The target was a DUF3859 domain-containing protein from Eubacteriales.

Target sequence: MRSDMDFEKAYGSIAVLEVEIRTFANEGYAVKYDFGRKVISWRDNYMWNNNFTRSINDKNMSLINEKLPESGMLEWMHGYNLGLTDEYGDKTVIPGEWSIEVEFKDKTRMKARAEQHFPKKWKNLKSIIEATTGCSFILR

Starting minibinder: ERLVLEITGPKSEPPRPSFLFDLMELARASGGRAELDIVAKGDTITYRLEVRAASPSLAAALRRAQ

The predicted pose of the binder on its target:
């Protein structure tokens, strides 16, 4: 029997979530959620003066608590032994790299990253990021 | 002490990393620290596990599990 993660507890144990997208020209965006400090940071590598750091308000915290487990992010990353697929069907600029990094409260870390193709479940995570930052999280 | 374990395989038939997750749990239960890095480039996927062991005996046990 393989080891299974208790995903409900795992989502509750996330201390830091960082997500980045970038082109092959190293332009793009990164968002970092520090849940212990209740801070969200946004880095815009297209326009350096658009960076910000602000509190995660109660509305956005509730949205994350509800929607992040529904996104399937950890389940996908934990079982990430299937090939990445290319496609989300759109006129999306091809990523030079995307990455998801999670640090748990016990300091264990998981990072997934790939080039050229976003995963099938990417839209779920993208939607949370856009709702909580008010910024478009898409390469241009 | 730092121990690194790396598995690479094709995306079409990727390796099964379940023993890496078992090693992560062993390290965590013994007071160590673990980091798993999953990288997909080209036609390959790589799992890289880094463990910082809390004791030399744990480090030896993790090496034998490789």
């Amino acid at each position: 029997m393989r080891s299974d993660m208790d995903f409900e507890k795992a989502y509750g144990s996330i201390a830091v979530l960082e997500v980045e997208i970038r082109t092959f020209a190293n332009e793009g965006y990164a968002v970092k959620y520090d849940f212990g400090r209740k801070v969200i940071s946004w880095r815009d590598n297209y326009m350096w003066n658009n960076n910000f750091t602000r509190s995660i308000n109660d509305k956005n915290m509730s949205l994350i608590n509800e929607k992040l487990p529904e996104s399937g992010m950890l389940e996908w990353m934990h079982g990430y032994n299937l090939g990445l697929t290319d496609e989300y069907g759109d006129k999306t600029v091809i990523p030079g790299e995307w990455s998801i990094e999670v640090e748990f409260k016990d300091k264990t870390r998981m990072k997934a990253r790939a080039e050229q193709h976003f995963p099938k479940k990417w839209k779920n995570l993208k939607s949370i990021i856009e709702a909580t930052t008010g910024c478009s999280f898409i390469l241009r | 002490e730092r121990l690194v374990l790396e598995i690479t395989g094709p995306k079409s038939e990727p390796p099964r990393p379940s023993f890496l997750f078992d090693l992560m749990e062993l390290a965590r239960a013994s007071g160590g620290r673990a980091e798993l890095d999953i990288v997909a480039k080209g036609d390959t996927i790589t799992y890289r596990l880094e463990v910082r062991a809390a004791s030399p005996s744990l480090a030896a046990a993790l090496r034998r599990a490789q």

Nothing here was measured: every structure and every effect on binding is a prediction.

The first step combined R28Q, in the binder's first helix, with A34Q, in its second strand, and computed binding went down sharply. Arg28 had formed a salt bridge with target Asp106 and had hydrogen-bonded to and rested against Thr108, while Ala34 had paired its backbone with target Arg109. The variant could not be placed reliably. Losing the charge was a plausible cause, but the two changes were not separated.

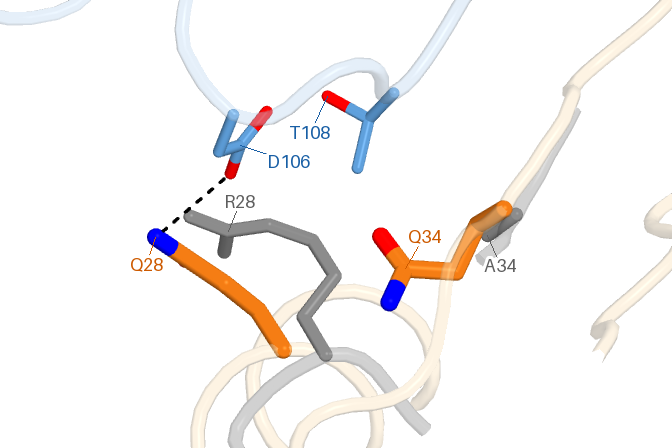
R28Q and A34Q near target Asp106 and Thr108, with old side chains in gray, new ones in orange and target residues in blue. In every panel, a dashed line is a polar contact in that particular model; some don't hold up in repeat predictions, and the text doesn't count them.

I38S, in the second strand, ranked worse than the starting design. Ile38 had made backbone hydrogen bonds with target Lys111 and Arg113 and had lain against Ala112. With serine, no dependable binding mode emerged, suggesting that the strand pairing needed support from a nonpolar side chain.

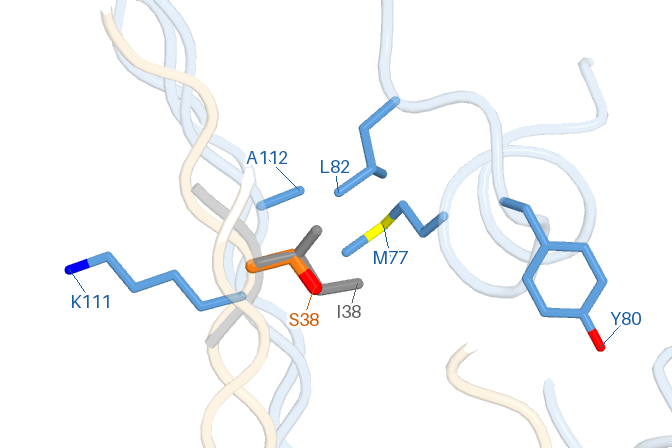
I38S with target Met77, Tyr80, Leu82, Lys111 and Ala112.

L23A, in the first helix, outperformed the start in silico and became the working design. Neither leucine nor alanine kept a steady contact with the target, although binder Glu35 gained a salt bridge to target Arg109. The benefit was presumably indirect, perhaps arising from how the helix settled within the binder.

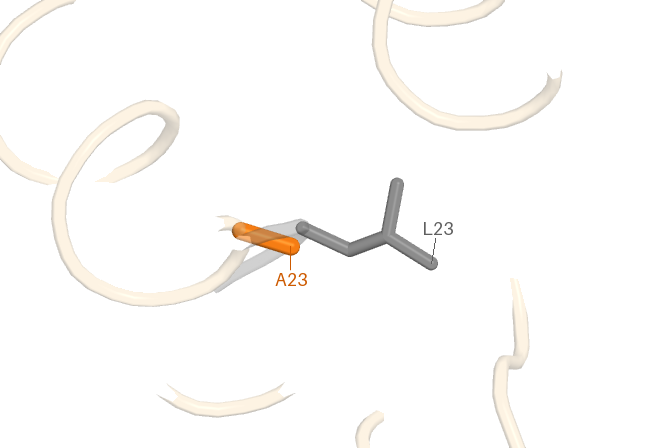
L23A, with no target residue near enough to draw.

With K11R in a loop and A40G in the second strand, computed binding went up, and both changes were kept. Lys11 had only grazed target Leu84, whereas Arg11 lay against it and hydrogen-bonded to the backbone of Glu115 and His117, a role suited to arginine's several donors. Gly40 gave up alanine's contact with target Ala114, but its backbone now paired with Glu115 as well as Arg113. Binder Phe21 also reached target Met77. Either change could have contributed.

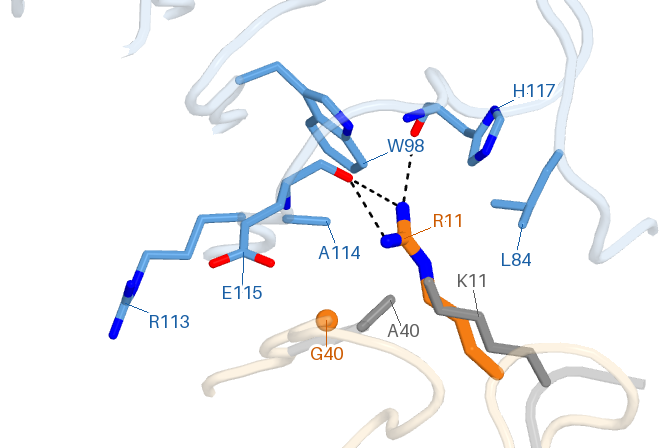
K11R and A40G with target Leu84, Arg113, Ala114, Glu115 and His117.

The next step, M24F in the helix with V39T in the strand, ranked worse than the working design. Met24 had touched target Met110, and phenylalanine spread onto Thr108 and Arg109 too. Thr39 met target Arg113 as valine had, and binder Ile38 picked up target Leu82. These added contacts did not explain the decline.

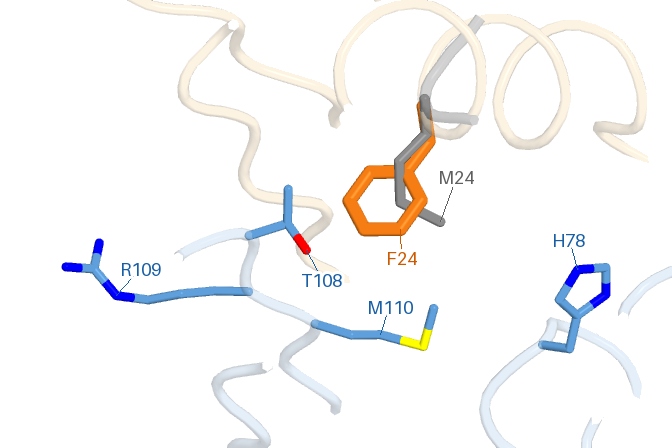
M24F with target His78, Thr108, Arg109 and Met110.

F21L in the helix and L36I in the strand together underperformed in silico. Phe21 had covered target Met77 and His78, but leucine reached only His78. Ile36 preserved the backbone bonds to target Arg109 and Lys111 and the contact with Met110. The missing ring was the more visible loss, though isoleucine's different branching may also have mattered.

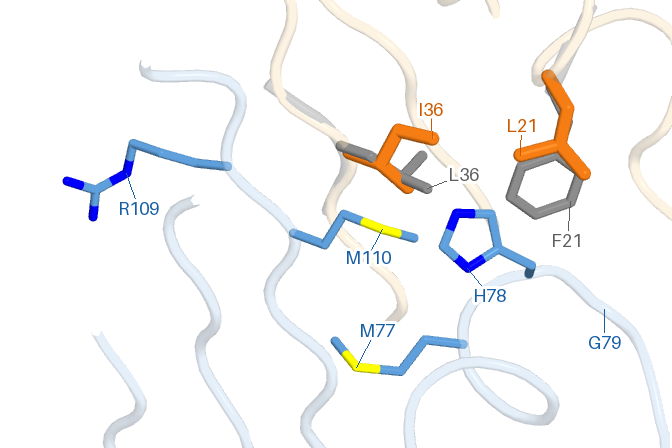
F21L and L36I with target Met77, His78, Arg109 and Met110.

Computed binding went down when M24F was paired with I45V, in the third strand. Phe24 extended beyond target Met110 to Phe104, Thr108 and Arg109, the binder shifted, and its Arg28 met target Phe104. Binder position 45 had no lasting target contact with either side chain, so the ring seemed the likelier cause.

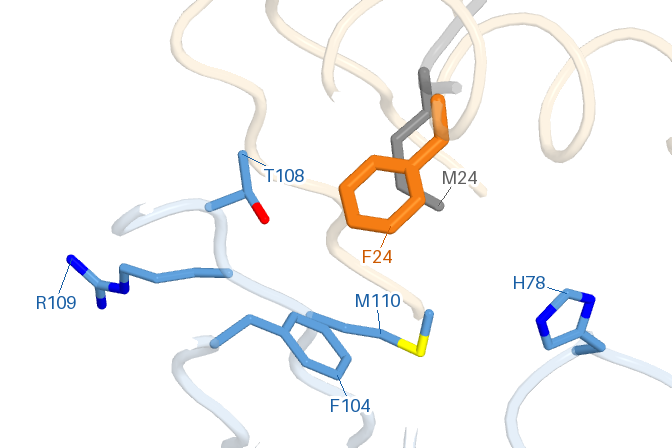
M24F with target Phe104, Thr108, Arg109 and Met110.

R28Q with A34L ranked far worse. Neutral Gln28 only brushed target Asp106 and Thr108, losing arginine's salt bridge and hydrogen bond, while Leu34 kept its backbone pairing and pressed on Thr108. The binder moved: its Phe21 left target Met77, its Glu25 met target Arg2, and its Glu35 formed a salt bridge with target Lys111. Both a lost charge pair and crowding near Thr108 were plausible causes.

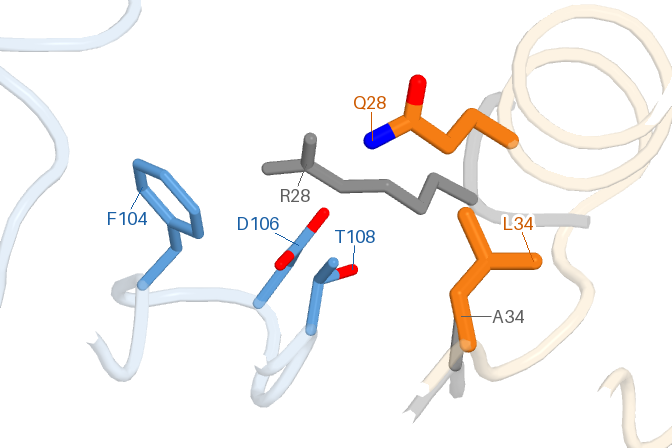
R28Q and A34L with target Phe104, Asp106 and Thr108.

M24F on its own underperformed in silico. The ring added target Thr108 to the Met110 contact, while binder Glu25 reached target Met5 and binder Arg28 reached target Phe104. This change could therefore account for both earlier declines that included it. Flexible methionine probably fitted the space better than a rigid ring, despite touching less.

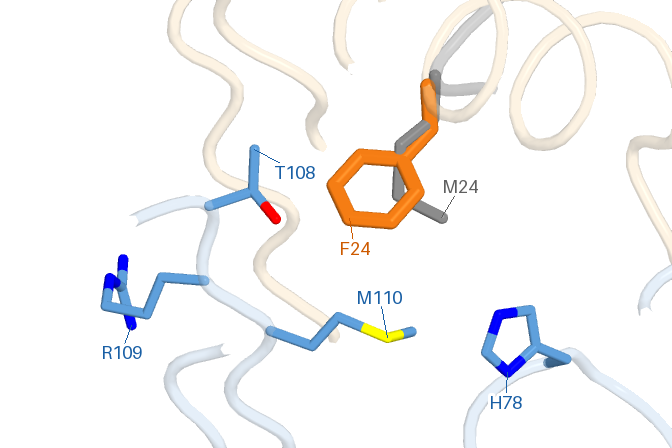
M24F beside target His78, Thr108, Arg109 and Met110.

Two strand changes, A34I and I38V, sent computed binding far down. Both positions kept their backbone bonds, but Ile34 pressed on target Thr108, and Val38 exchanged target Met77 for Leu82 while staying on Ala112. The binder shifted, with its Phe21 leaving Met77 and its Glu35 forming a salt bridge to target Lys111. The resemblance to the A34L variant hinted that bulk at position 34 displaced the binder.

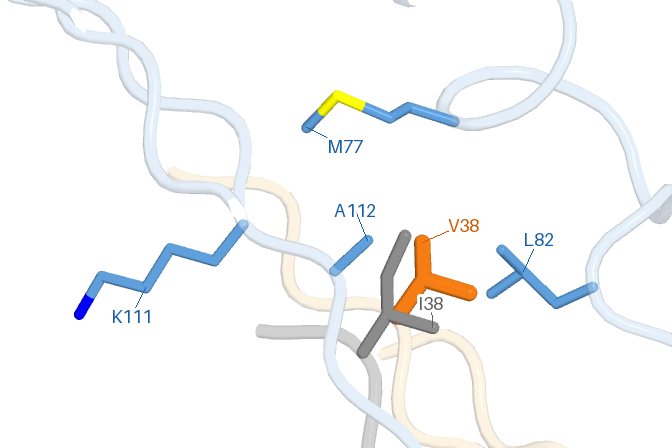
I38V with target Met77, Leu82, Lys111 and Ala112.

In the helix, M24S with R28H ranked far worse, and the model found no trustworthy placement. Serine was probably too small and polar to replace methionine against target Met110. Histidine, shorter than arginine and mostly neutral, was unlikely to sustain the bonds to target Asp106 and Thr108. Their separate costs remained unknown.

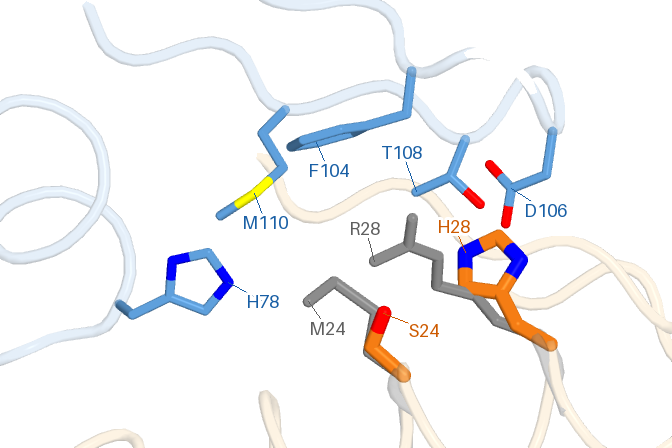
M24S and R28H laid onto the earlier design's pose, with target Asp106, Thr108 and Met110.

D22Y in the helix and D37E in the strand left computed binding about level and were not kept. Tyr22 lost aspartate's contact with target Met1. Asp37 had barely reached target Lys111, while the longer glutamate formed a salt bridge with target Arg113. The effects may have cancelled, or both may have been small.

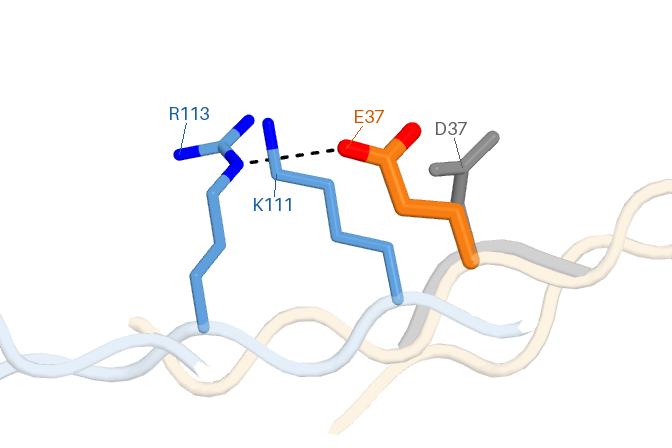
D37E with target Lys111 and Arg113.

The step combining R11Y and I38K underperformed badly in silico and gave no reliable complex. Tyrosine probably could not reproduce arginine's bonds to the backbone of target Glu115 and His117. Lysine put a charge where isoleucine had met the target's nonpolar Met77 and Ala112. Either could have been responsible.

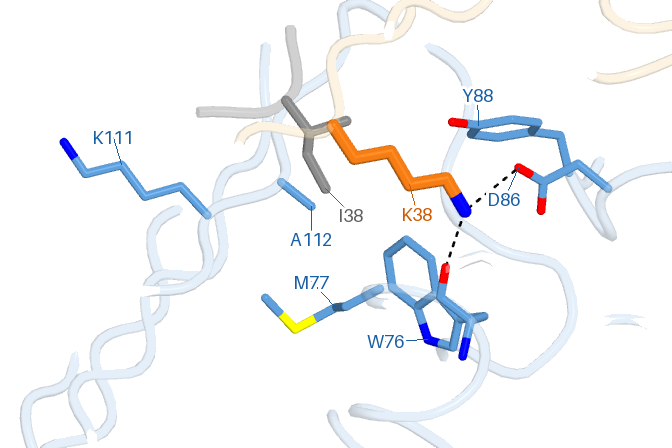
I38K with target Trp76, Met77, Lys111 and Ala112.

After M24Y, computed binding went down steeply. Tyrosine retained the contact with target Met110, leaned on Arg109 and hydrogen-bonded to its backbone. Binder Glu25 and Glu35 gained bonds to target His78 and Lys111, respectively, but binder Ile38 lost target Met77. As with phenylalanine, a ring seemed to fit poorly, and the new polar contacts did not compensate.

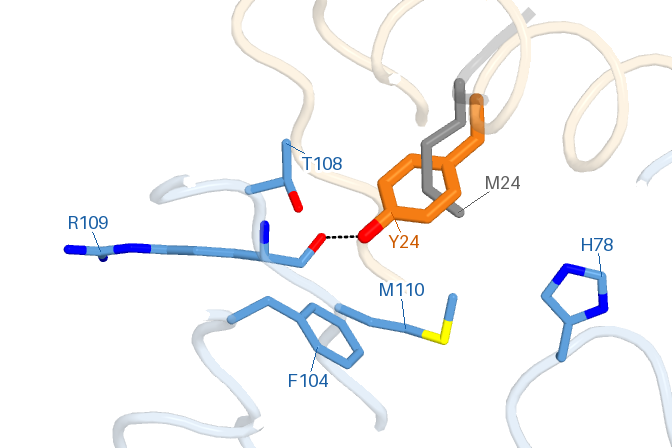
M24Y with target His78, Phe104, Thr108, Arg109 and Met110.

R11V ranked worse. Valine scarcely reached target Leu84, and its side chain could not hydrogen-bond to Glu115 or His117. Binder Gly40 and Gly42 also lost their backbone bonds to target Glu115, suggesting that Arg11 had helped hold that end of the strand in place.

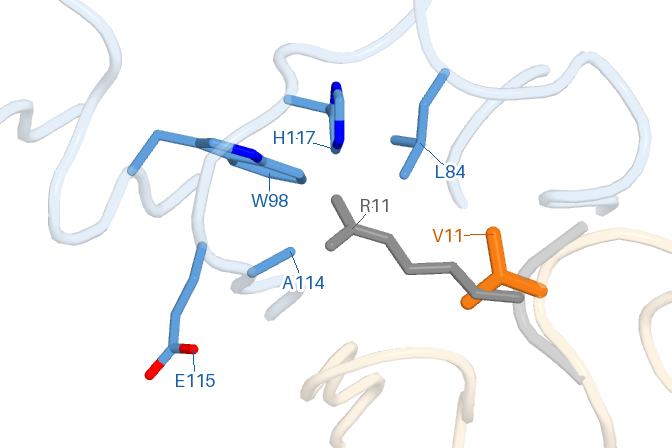
R11V with target Leu84, Glu115 and His117.

A34V with I38V ranked about the same, leaving the working design unchanged. The backbone pairing held and Val34 touched target Thr108. Val38 kept target Ala112 but lost Met77, and binder Arg33 left target Lys107. This variant differed from the A34I and I38V pair only at position 34, so isoleucine's extra carbon had apparently exceeded the room available there.

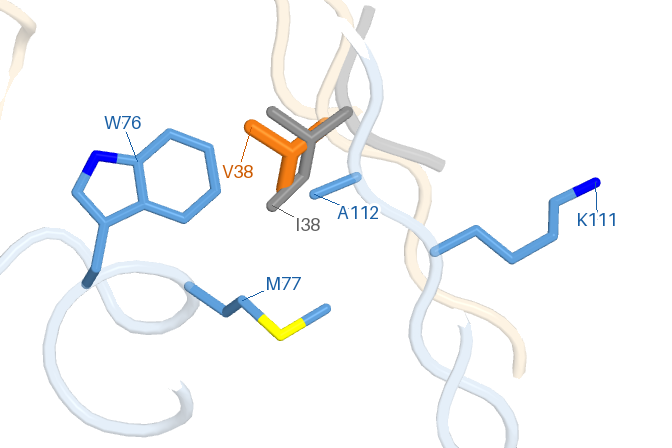
I38V with target Trp76, Met77, Lys111 and Ala112.

D22A made no clear difference to computed binding and was not carried forward. Like tyrosine, alanine lost the contact with target Met1, which therefore seemed to contribute little.

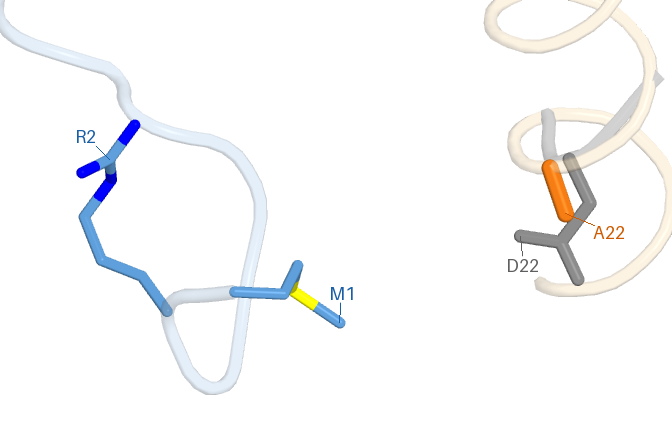
D22A with target Met1 and Arg2.

P15E, in the loop, together with I45V outperformed the working design in silico, and both were kept. Glu15 only skimmed target Leu82, as proline had, and Val45 made no steady target contact. Elsewhere, binder Arg11 settled against target His117 and binder Arg16 hydrogen-bonded to the backbone of target His78. Removing proline may have let the loop adjust, but neither change was tested alone.

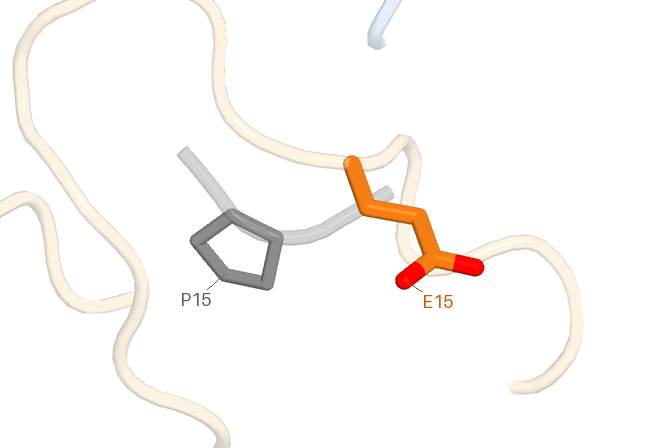
P15E, with no target residue near enough to draw.

The best design overall carried K11R, P15E, L23A, A40G and I45V. It ranked far better than the start, and its interface was predicted with confidence.

Final sequence: ERLVLEITGPRSEPERPSFLFDAMELARASGGRAELDIVGKGDTVTYRLEVRAASPSLAAALRRAQ

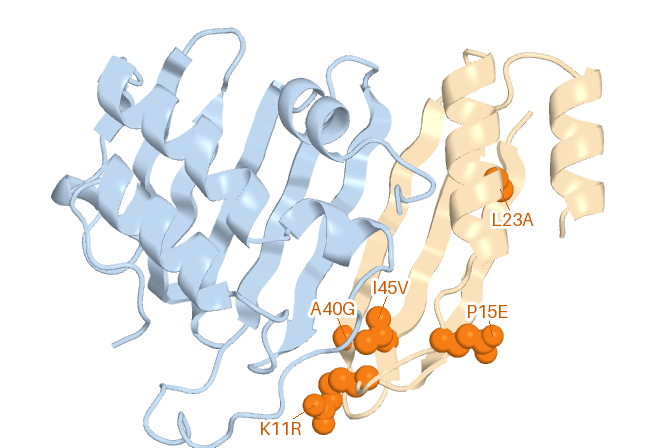
The whole final complex, with the target in pale blue, the binder in pale orange and side chains that differ from the start as orange spheres.

The predictions favored a binder whose second strand paired, through the backbone of positions 34, 36, 38 and 40, with target Arg109, Lys111 and Arg113. Along that strand they favored a small residue at 34, alanine or at most valine, and a nonpolar one at 38, where isoleucine met target Trp76, Met77 and Ala112. Leu36 stayed against target Met110. In the helix, the preferred set was aromatic Phe21 over target Met77 and His78, flexible Met24 on target Met110, and positively charged Arg28 at target Asp106 and Thr108, although positions 21 and 28 were only ever changed alongside others. In the loop, long, hydrogen-bonding Arg11 was favored beside target Leu84 and His117.

The predictions argued against aromatic rings at binder position 24, bulk at 34, polar or charged residues at 38, and giving up arginine at 11 or 28. Extra contacts alone were a poor guide: several variants gained them and ranked worse, while some changes that hardly touched the target raised computed binding.